The target is an FMN-binding domain-containing protein, or possibly one domain of it. The site combines a strand-and-loop segment, neighbouring loops and a helix, and the binder is an antibody Fv.

Target sequence: MNLKYIVMLVVFLVYQNISLPKNIQKKVDKEISETFQVETFQFNPFKVPAEISKQLPSEFGSDNFFQIQTNNKLLGYAYVSKAPSKTDQFDYLVLLDAELVVLNAKVLVYREDYGGEIGSKRWLKQFVGKTQNDDLRYGDNIMAISGATISVRSMTAAMNNLLQSLKILHSKEII

Starting design: VH: EVQLQQSGAELVRPGALVKLSCKASGFTFTSHLMHWVKQRPEQGLEWIGWILPSSGITIYDPRFRGKASITADTSSNTAYLQLSSLTSEDAAVYYCATLKIRRDTASDYWGQGTTLTVSA VL: DIQMTQSPSSLFASLGGKVTITCKASQDISNIVAWFQHKPGKGPRLLIHYTDRLQPGIPSRFSGSGSGRDYSFSISNLEPEDIATYYCLQLYDGFTFGGGTKLEIK

In silico complex, binder last:
């Protein structure tokens, strides 16, 4: 493979920042800075092999799972994805430390008239401290919100699927 | 143009398992909830559940837990409804649909329906 | 679990007339109600969402109203193409269809 084409491809991908839309990236950057207490950081896509990603409960695409580093030290990971609400989808962020402990969870975009209570800090703090060794169950170890049952079930399922996916990836020594 | 093309009529025996399909075109399959709805002449329409294909996350009406399983294949833009332990009460027309219904806007698209007959 | 009681189950009406169909929810559903038309051999079709908001392309002779637990759907100036079964749907919490109303025109 010609070196010129390799360099052009790398530069093209970096400059386009095909990972996230600008408005989503801005929100993610703010949460990373606040959660990890850093002013600058490296935000690089983490690739999961396609044959493995097909086996995972959560979706791992080309632009939704990232390593967060500073001075070549791994701080943790960011997972950005979508989950269903009543008749649409919402965007969410999960920040994990290098040991795969959930440090923060946030709803980035919500598109329904009702059920947005899943975006409250009080409810989302239930996920902080969870790891790939936890099983999350709506109405058991994750409290319900009256009037938002579909979105709460969906967010709980999304978080549990992520933790189970990280368990598989960790057991396969991919992360 | 949006289309939801459902699989053909099924004739099955009690206790069997069946898998119905719904192939989508004309919209971004991975970003739309795919609903399944059961229709019986005297009982009307019943909502079964939905799936978000990109995440695989499903929600079911309590009456269909243990009966229905909804899946999606994003490589073929196809959603599936699997029904297990079939009885005469499962004989119905089954529809797939996309529904986005909010205060200010709404849209719906429906498949043509799949007739399931359960014969002793 | 929210129940929707739709009445009547069937209607006979004259061309040019008016009919009204009602749905009663088991609890307040905050106007989050839709109305569907279903004809044999086709999938259902959304007519009205959020109680009274008419879908594009649906004639103004279709209308909806209500609040709280009590909702109504009306068709005025009935035409032969209106022969169908009509359903309400609540989507405040979960999804529940009413039992349906079969409209026939004599």
């Amino acid at each position: 493979m010609n070196l010129k084409y390799i360099v052009m491809l790398v530069v093209f991908l970096v400059y386009q920042n095909i990972s996230l839309p600008k408005n989503i990236q801005k929100k993610v950057d703010k949460e990373i800075s606040e959660t990890f207490q850093v002013e600058t950081f490296q935000f690089n896509p983490f690739k999961v092999p396609a044959e493995i990603s097909k086996q995972l409960p959560s979706e791992f695409g080309s632009d939704n799972f990232f390593q967060i580093q500073t001075n070549n030290k791994l701080l943790g990971y960011a997972y950005v994805s979508k989950a269903p609400s009543k008749t649409d989808q919402f965007d969410y962020l999960v920040l994990l430390d290098a040991e795969l402990v959930v440090l923060n969870a946030k709803v980035l975009v919500y598109r329904e008239d009702y059920g947005g209570e899943i975006g409250s800090k009080r409810w989302l703090k239930q996920f902080v401290g969870k790891t790939q060794n936890d099983d999350l169950r709506y109405g058991d170890n994750i409290m319900a919100i009256s009037g938002a049952t579909i979105s709460v079930r969906s967010m709980t399922a999304a978080m549990n699927n992520l933790l189970q996916s990280l368990k598989i990836l960790h057991s396969k020594e991919i992360i | 143009e949006v289309q939801l093309q459902q699989s053909g009529a099924e004739l099955v025996r009690p206790g069997a398992l069946v898998k119905l399909s719904c192939k989508a075109s004309g919209f971004t399959f991975t970003s739309h909830l795919m609903h399944w709805v059961k229709q019986r002449p005297e009982q009307g329409l019943e909502w079964i559940g939905w799936i978000l294909p990109s995440s695989g996350i499903t929600i079911y009406d309590p009456r269909f837990r243990g009966k229905a399983s909804i899946t999606a294949d994003t490589s073929s833009n196809t959603a599936y409804l699997q029904l297990s332990s079939l009885t005469s009460e499962d004989a119905a027309v089954y529809y797939c649909a996309t529904l986005k219904i909010r205060r200010d806007t709404a849209s719906d698209y429906w498949g043509q329906g799949t007739t399931l007959t359960v014969s002793a | 679990d929210i129940q929707m009681t739709q009445s009547p189950s069937s209607l006979f009406a004259s061309l040019g007339g008016k009919v009204t169909i009602t749905c009663k929810a088991s609890q307040d559903i905050s106007n989050i109600v839709a109305w569907f038309q279903h004809k044999p051999g086709k999938g259902p079709r959304l007519l009205i969402h959020y109680t009274d908001r008419l879908q594009p392309g649906i004639p103004s002779r279709f209308s909806g109203s209500g609040s709280g637990r009590d909702y109504s759907f009306s068709i005025s100036n009935l035409e032969p193409e209106d022969i169908a079964t009509y359903y309400c749907l609540q989507l405040y919490d979960g999804f529940t269809f009413g039992g349906g109303t079969k409209l026939e025109i004599k």

Residues are numbered sequentially along each chain, not by an antibody scheme. All structures and binding changes here are a computational model's predictions, not observations.

## Step 1: Heavy-chain 50 and 55

We begin with heavy-chain p.Trp50Arg + p.Ser55Tyr. Trp50 packs against target Pro84 and Ile150 and hydrogen-bonds to the Lys86 backbone, while Ser55 only grazes the target.

Applied to the starting design, the pair is predicted to strongly disfavor binding and is dropped. Arg50 hydrogen-bonds to target Ser154 and the backbone of Pro84 and Ser85, but loses Ile150. Tyr55 reaches target Glu59 and Lys82. The new polar bonds may be poor compensation for a ring that covers nonpolar surface.

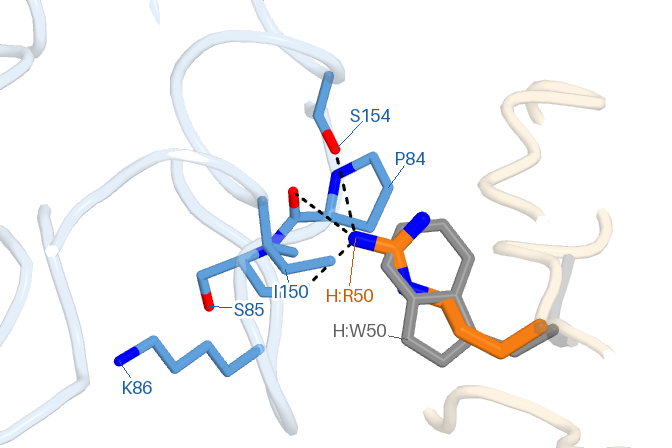
Heavy-chain p.Trp50Arg near target Pro84, Ile150 and Ser154, with the old side chain gray, the new one orange and target residues blue. Throughout, dashed lines are the polar contacts of just the one model drawn; the description keeps to bonds found in a majority of the models.

## Step 2: Heavy-chain 57, light-chain 30 and 32

Heavy-chain p.Ile57Gln comes with light-chain p.Ser30Trp + p.Ile32Phe. Ile57 rests on target Pro84, Ala157 and Ala158, and both light-chain residues touch target Tyr114.

The combined change seems to hurt predicted binding badly. Gln57 trades target Ala157 for a bond to the Ser154 backbone, Phe32 keeps Tyr114, and Trp30 finds no lasting partner. Heavy-chain Trp50 also loses its hydrogen bond. An amide may suit this nonpolar patch poorly, though no one change can be blamed.

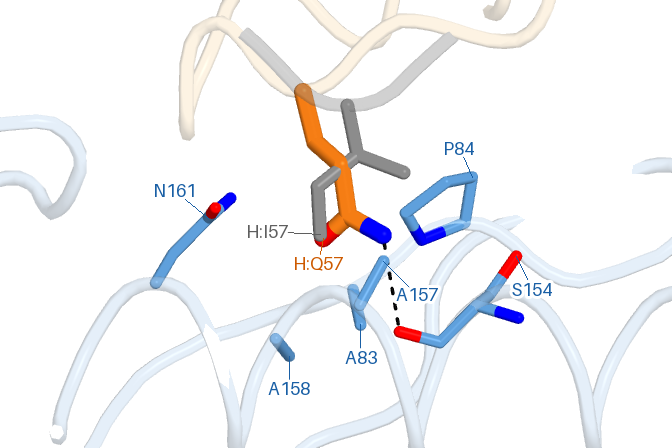
Heavy-chain p.Ile57Gln near target Pro84, Ser154, Ala157 and Ala158.

## Step 3: Heavy-chain 50, light-chain 30 and 95

Heavy-chain p.Trp50Glu joins light-chain p.Ser30Arg + p.Phe95Asn. Trp50 and Phe95 both contact target Lys86 and Ile150, and Ser30 touches Tyr114.

This is likely a wash for predicted binding, so the starting design remains the running best. The antibody, however, sits differently: Glu50 forms a salt bridge with target Lys172, while Arg30 and Asn95 merely brush Ile174 and Lys172. The tie therefore says little about whether the original pose can spare its two aromatic rings.

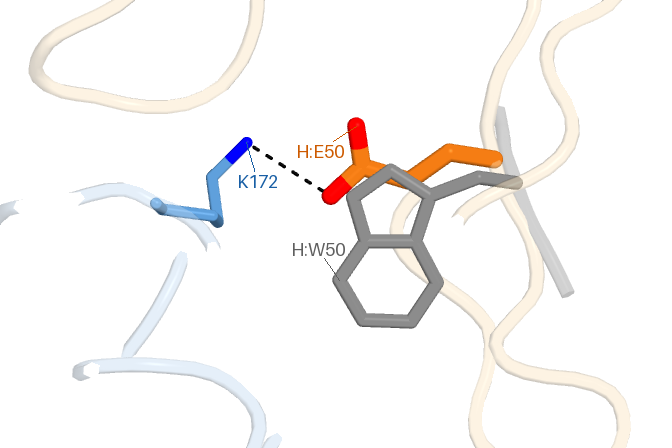
Heavy-chain p.Trp50Glu and target Lys172, with the two binders superimposed.

## Step 4: Heavy-chain 33 and 59, light-chain 93

Heavy-chain p.Leu33Thr + p.Ile59Gln is paired with light-chain p.Asp93His. Leu33 lies against target Pro84 and Thr87, Ile59 against Arg153, and Asp93 hydrogen-bonds to Thr149.

Applied to the running best, these changes heavily disfavor binding in the model. No reliable pose emerges, so there are no new contacts to read. Making two hydrophobic contact residues more polar is one possible cause.

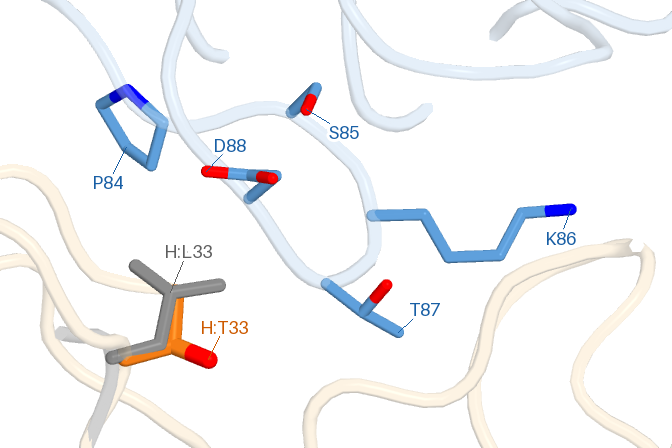
Heavy-chain p.Leu33Thr, overlaid on the earlier design's pose, near target Pro84 and Thr87.

## Step 5: Heavy-chain 33, 52 and 53

Next is heavy-chain p.Leu33Ser + p.Leu52Asn + p.Pro53Leu. The leucines share target Pro84, with Leu33 also on Thr87 and Leu52 on Ala83. Pro53 has no stable contact.

The triple change seems to hurt predicted binding severely, and the model cannot place the antibody with confidence. Less cover for target Pro84, or a CDR-H2 loop loosened by losing its proline, could be responsible.

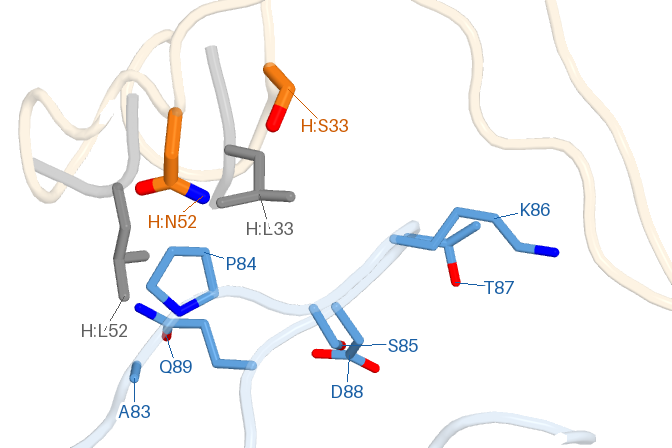
Heavy-chain p.Leu33Ser + p.Leu52Asn near target Ala83, Pro84 and Thr87.

## Step 6: Heavy-chain 102, light-chain 30 and 32

Heavy-chain p.Arg102Gly accompanies light-chain p.Ser30Tyr + p.Ile32Glu. Arg102 forms a salt bridge with target Asp88 and leans on Arg111, while Ser30 and Ile32 meet Tyr114.

This is likely a setback, with a plain but more moderate predicted loss. Glu32 keeps target Tyr114 and gains a salt bridge with Lys86, but Gly102 hardly reaches the target and Tyr30 holds no contact. Several heavy-chain contacts elsewhere also go, and the lost packing may outweigh the new charge pair.

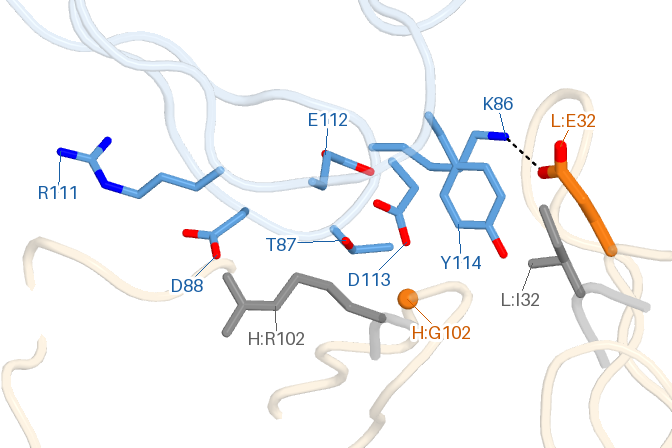
Heavy-chain p.Arg102Gly and light-chain p.Ile32Glu near target Lys86, Asp88, Arg111 and Tyr114.

## Step 7: Heavy-chain 100, light-chain 94

Heavy-chain p.Lys100Arg comes with light-chain p.Gly94Ser. Lys100 packs against target Asp88 and forms a salt bridge with it, while Gly94 skims Ile150.

Applied to the running best, the pair is predicted to favor binding, and both changes are carried forward. Arg100 and Ser94 keep their predecessors' contacts, and heavy-chain Ile59 gains target Ile150. Arginine's flat guanidinium group may grip the carboxylate better, or serine may steady its loop, but the contacts do not settle which.

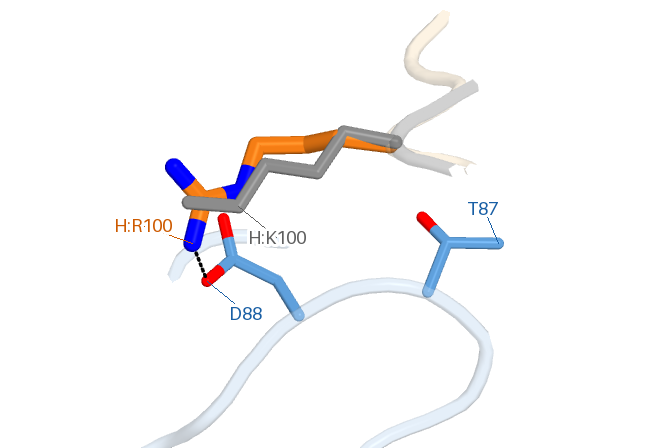
Heavy-chain p.Lys100Arg beside target Thr87 and Asp88.

## Step 8: Heavy-chain 57, 101 and 102

This step tries heavy-chain p.Ile57Phe + p.Ile101His + p.Arg102Lys. Ile57 now touches target Pro84 and Ala158, the Ile101 backbone bonds to Thr87, and Arg102 engages Asp88 and the Arg111 backbone.

The change seems to hurt predicted binding greatly. Lys102 preserves both interactions, but His101 loses the bond to target Thr87, and Phe57 swaps Ala158 for Ser154 and Ala157. Heavy-chain Leu33 leaves target Pro84 and heavy-chain Leu52 leaves Ala83, suggesting that the new rings disturb the surrounding fit.

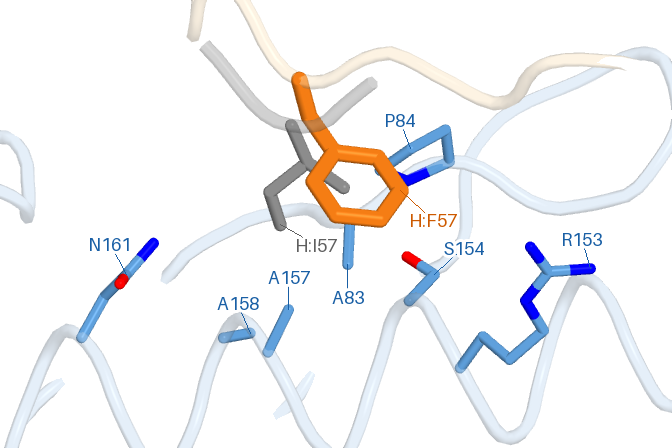
Heavy-chain p.Ile57Phe near target Pro84, Ser154, Ala157 and Ala158.

## Step 9: Heavy-chain 57, light-chain 91 and 92

Heavy-chain p.Ile57Ala joins light-chain p.Leu91Asn + p.Tyr92Arg. Ile57 spans target Pro84 and Ala158, while Leu91 and Tyr92 both bond to target Lys86 through their backbones.

This is likely a major setback for predicted binding, and it yields no trustworthy pose. Alanine may be too short to span the patch, and Arg92 could bring an unwelcome positive charge near target Lys86.

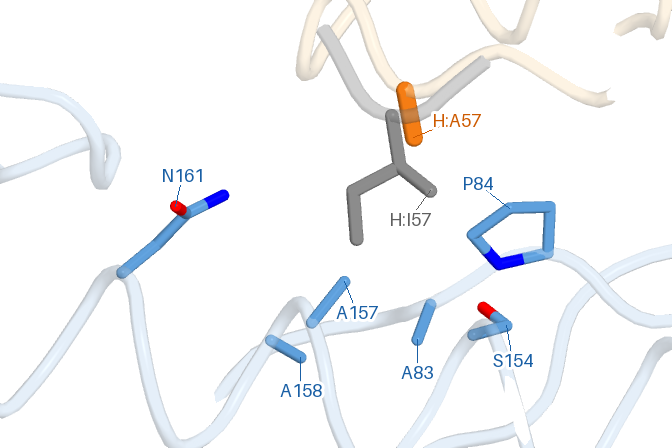
Heavy-chain p.Ile57Ala near target Pro84 and Ala158.

## Step 10: Heavy-chain 57

Heavy-chain p.Ile57Leu alone exchanges the residue on target Pro84 and Ala158 for its isomer.

Applied to the running best, it is computed to sharply disfavor binding. Yet Leu57 keeps both contacts and adds target Ala83 and Ala157, so the contacts do not explain the loss. Isoleucine's branch next to the backbone may supply a shape that leucine, glutamine, phenylalanine and alanine all lack.

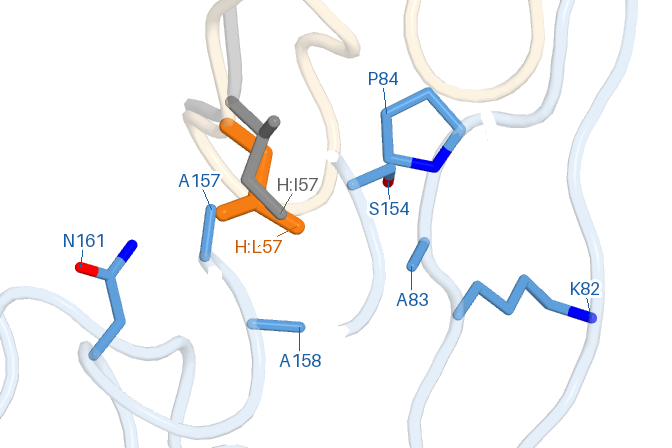
Heavy-chain p.Ile57Leu near target Ala83, Pro84, Ala157 and Ala158.

## Step 11: Heavy-chain 54 and 102, light-chain 52

Heavy-chain p.Ser54Phe + p.Arg102Leu comes with light-chain p.Asp52Ser. Ser54 lightly touches target Glu59 and Gln89, Arg102 engages Asp88 and Arg111, and Asp52 has no steady partner.

The change seems to help predicted binding, and all three substitutions enter the running best. Phe54 lies against target Glu59 and Lys82, plausibly on their carbon stems. Leu102 gives up the salt bridge and packs on target Glu112, while Ser52 stays out of contact. Credit cannot be divided, but the lost bridge appears dispensable here, perhaps because heavy-chain Arg100 still serves target Asp88.

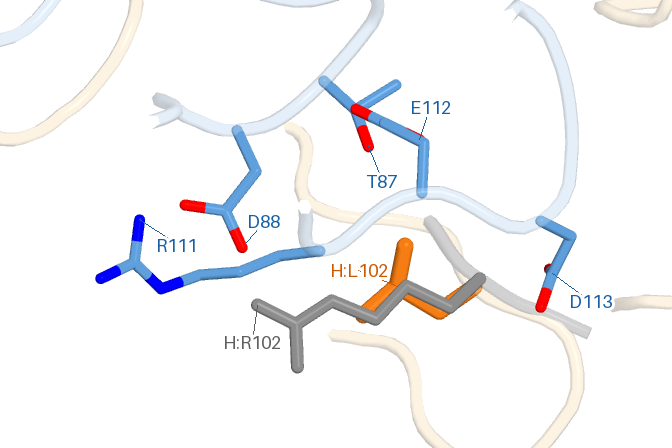
Heavy-chain p.Arg102Leu near target Asp88, Arg111 and Glu112.

## Step 12: Heavy-chain 54 and 55

Next is heavy-chain p.Phe54Tyr + p.Ser55Asp. Phe54 covers target Glu59 and Lys82, and Ser55 sits loosely by Pro57, Lys82 and Pro84.

This is likely a large setback in predicted binding, and it is discarded. Tyr54 keeps target Glu59 and bonds to Ser81 but leaves Lys82, while Asp55 forms no salt bridge. The hydroxyl may pull the ring out of place, or the unpaired negative charge may be costly near target Glu59.

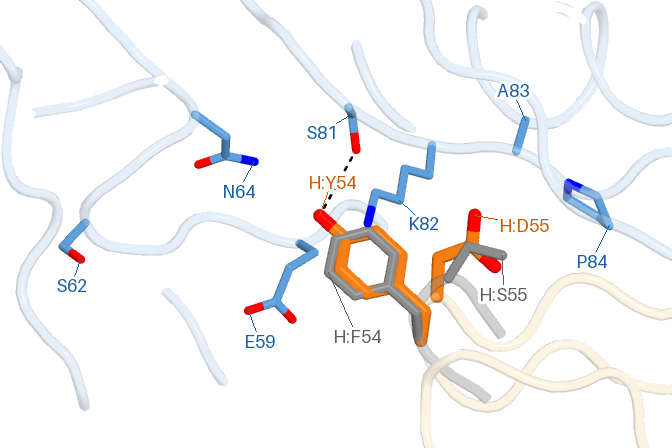
Heavy-chain p.Phe54Tyr + p.Ser55Asp near target Glu59, Ser81 and Lys82.

## Step 13: Heavy-chain 52

Heavy-chain p.Leu52Asp alone replaces a leucine that now touches target Ala83, Pro84 and Gln89.

Applied to the running best, it is predicted to favor binding and is kept. Asp52 retains target Pro84 and hydrogen-bonds to Gln89, which also gains a bond from the heavy-chain Thr30 backbone. A short polar side chain probably satisfies the glutamine's amide as leucine cannot. The similar asparagine in step 5 came with two other changes, so it was no clean test of this idea.

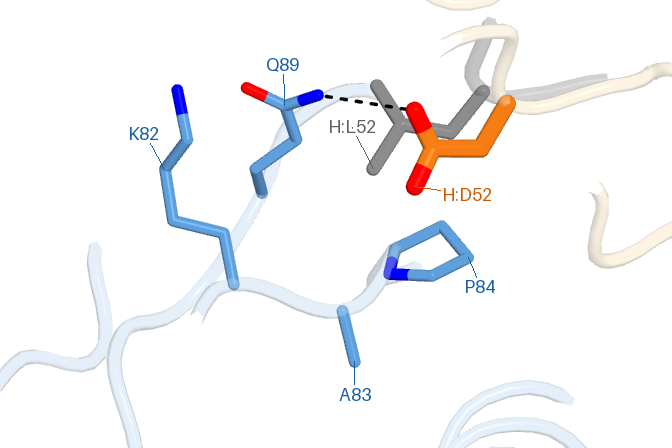
Heavy-chain p.Leu52Asp near target Ala83, Pro84 and Gln89.

## Step 14: Heavy-chain 33 and 52

This step tries heavy-chain p.Leu33Arg + p.Asp52Trp. Leu33 rests on target Pro84 and Thr87, and Asp52 touches Pro84 and bonds to Gln89.

The change seems to hurt predicted binding considerably and is dropped. Arg33 bonds to the backbone of target Thr87 and Asp88, and Trp52 spreads across Lys82, Ala83, Pro84 and Gln89. However, both hydrogen bonds to Gln89 vanish, and heavy-chain Arg100 stops packing on target Asp88. The bulkier pair probably crowds out better interactions.

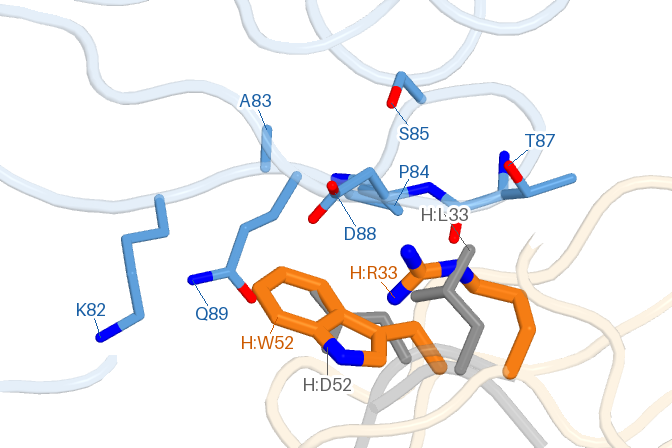
Heavy-chain p.Leu33Arg + p.Asp52Trp near target Pro84, Thr87, Asp88 and Gln89.

## What the target wants

The best design comes from step 13 and is predicted to bind far better than the start, with a confidently modelled interface. It carries heavy-chain p.Leu52Asp + p.Ser54Phe + p.Lys100Arg + p.Arg102Leu and light-chain p.Asp52Ser + p.Gly94Ser.

Final design: VH: EVQLQQSGAELVRPGALVKLSCKASGFTFTSHLMHWVKQRPEQGLEWIGWIDPFSGITIYDPRFRGKASITADTSSNTAYLQLSSLTSEDAAVYYCATLRILRDTASDYWGQGTTLTVSA VL: DIQMTQSPSSLFASLGGKVTITCKASQDISNIVAWFQHKPGKGPRLLIHYTSRLQPGIPSRFSGSGSGRDYSFSISNLEPEDIATYYCLQLYDSFTFGGGTKLEIK

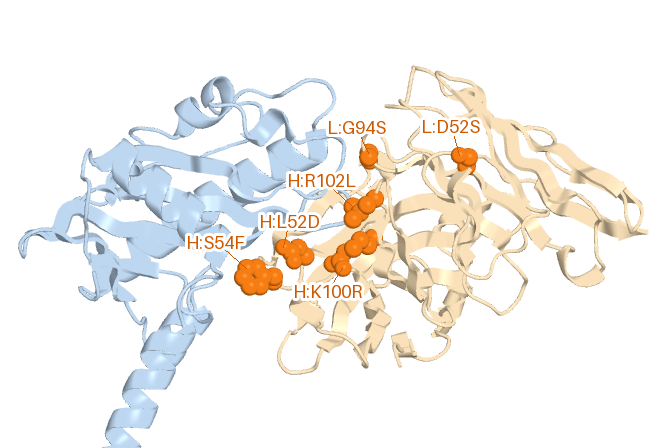
The final complex, with the target pale blue, the binder pale orange and side chains that differ from the start as orange spheres.

The predictions favor a hydrophobic cradle around target Pro84, made of heavy-chain Leu33, Trp50 and Ile57, with the clearest evidence for isoleucine at 57. Light-chain Phe95 extends this cover to target Ile150, light-chain Ile32 meets Tyr114, and the backbones of light-chain 91 and 92 hold Lys86.

Around that core, they favor a short hydrogen-bond acceptor at heavy-chain 52 for target Gln89. With less certainty, since these arrived alongside other changes, they favor arginine at heavy-chain 100 for target Asp88, phenylalanine at heavy-chain 54 for target Glu59 and Lys82, and leucine at heavy-chain 102 for target Glu112.

They argue against making the cradle polar, crowding heavy-chain 33 and 52, or adding a hydroxyl at heavy-chain 54 together with an acid at 55. Extra contacts are not enough on this surface when they come at the expense of the fit around target Pro84 or the bonds to Gln89.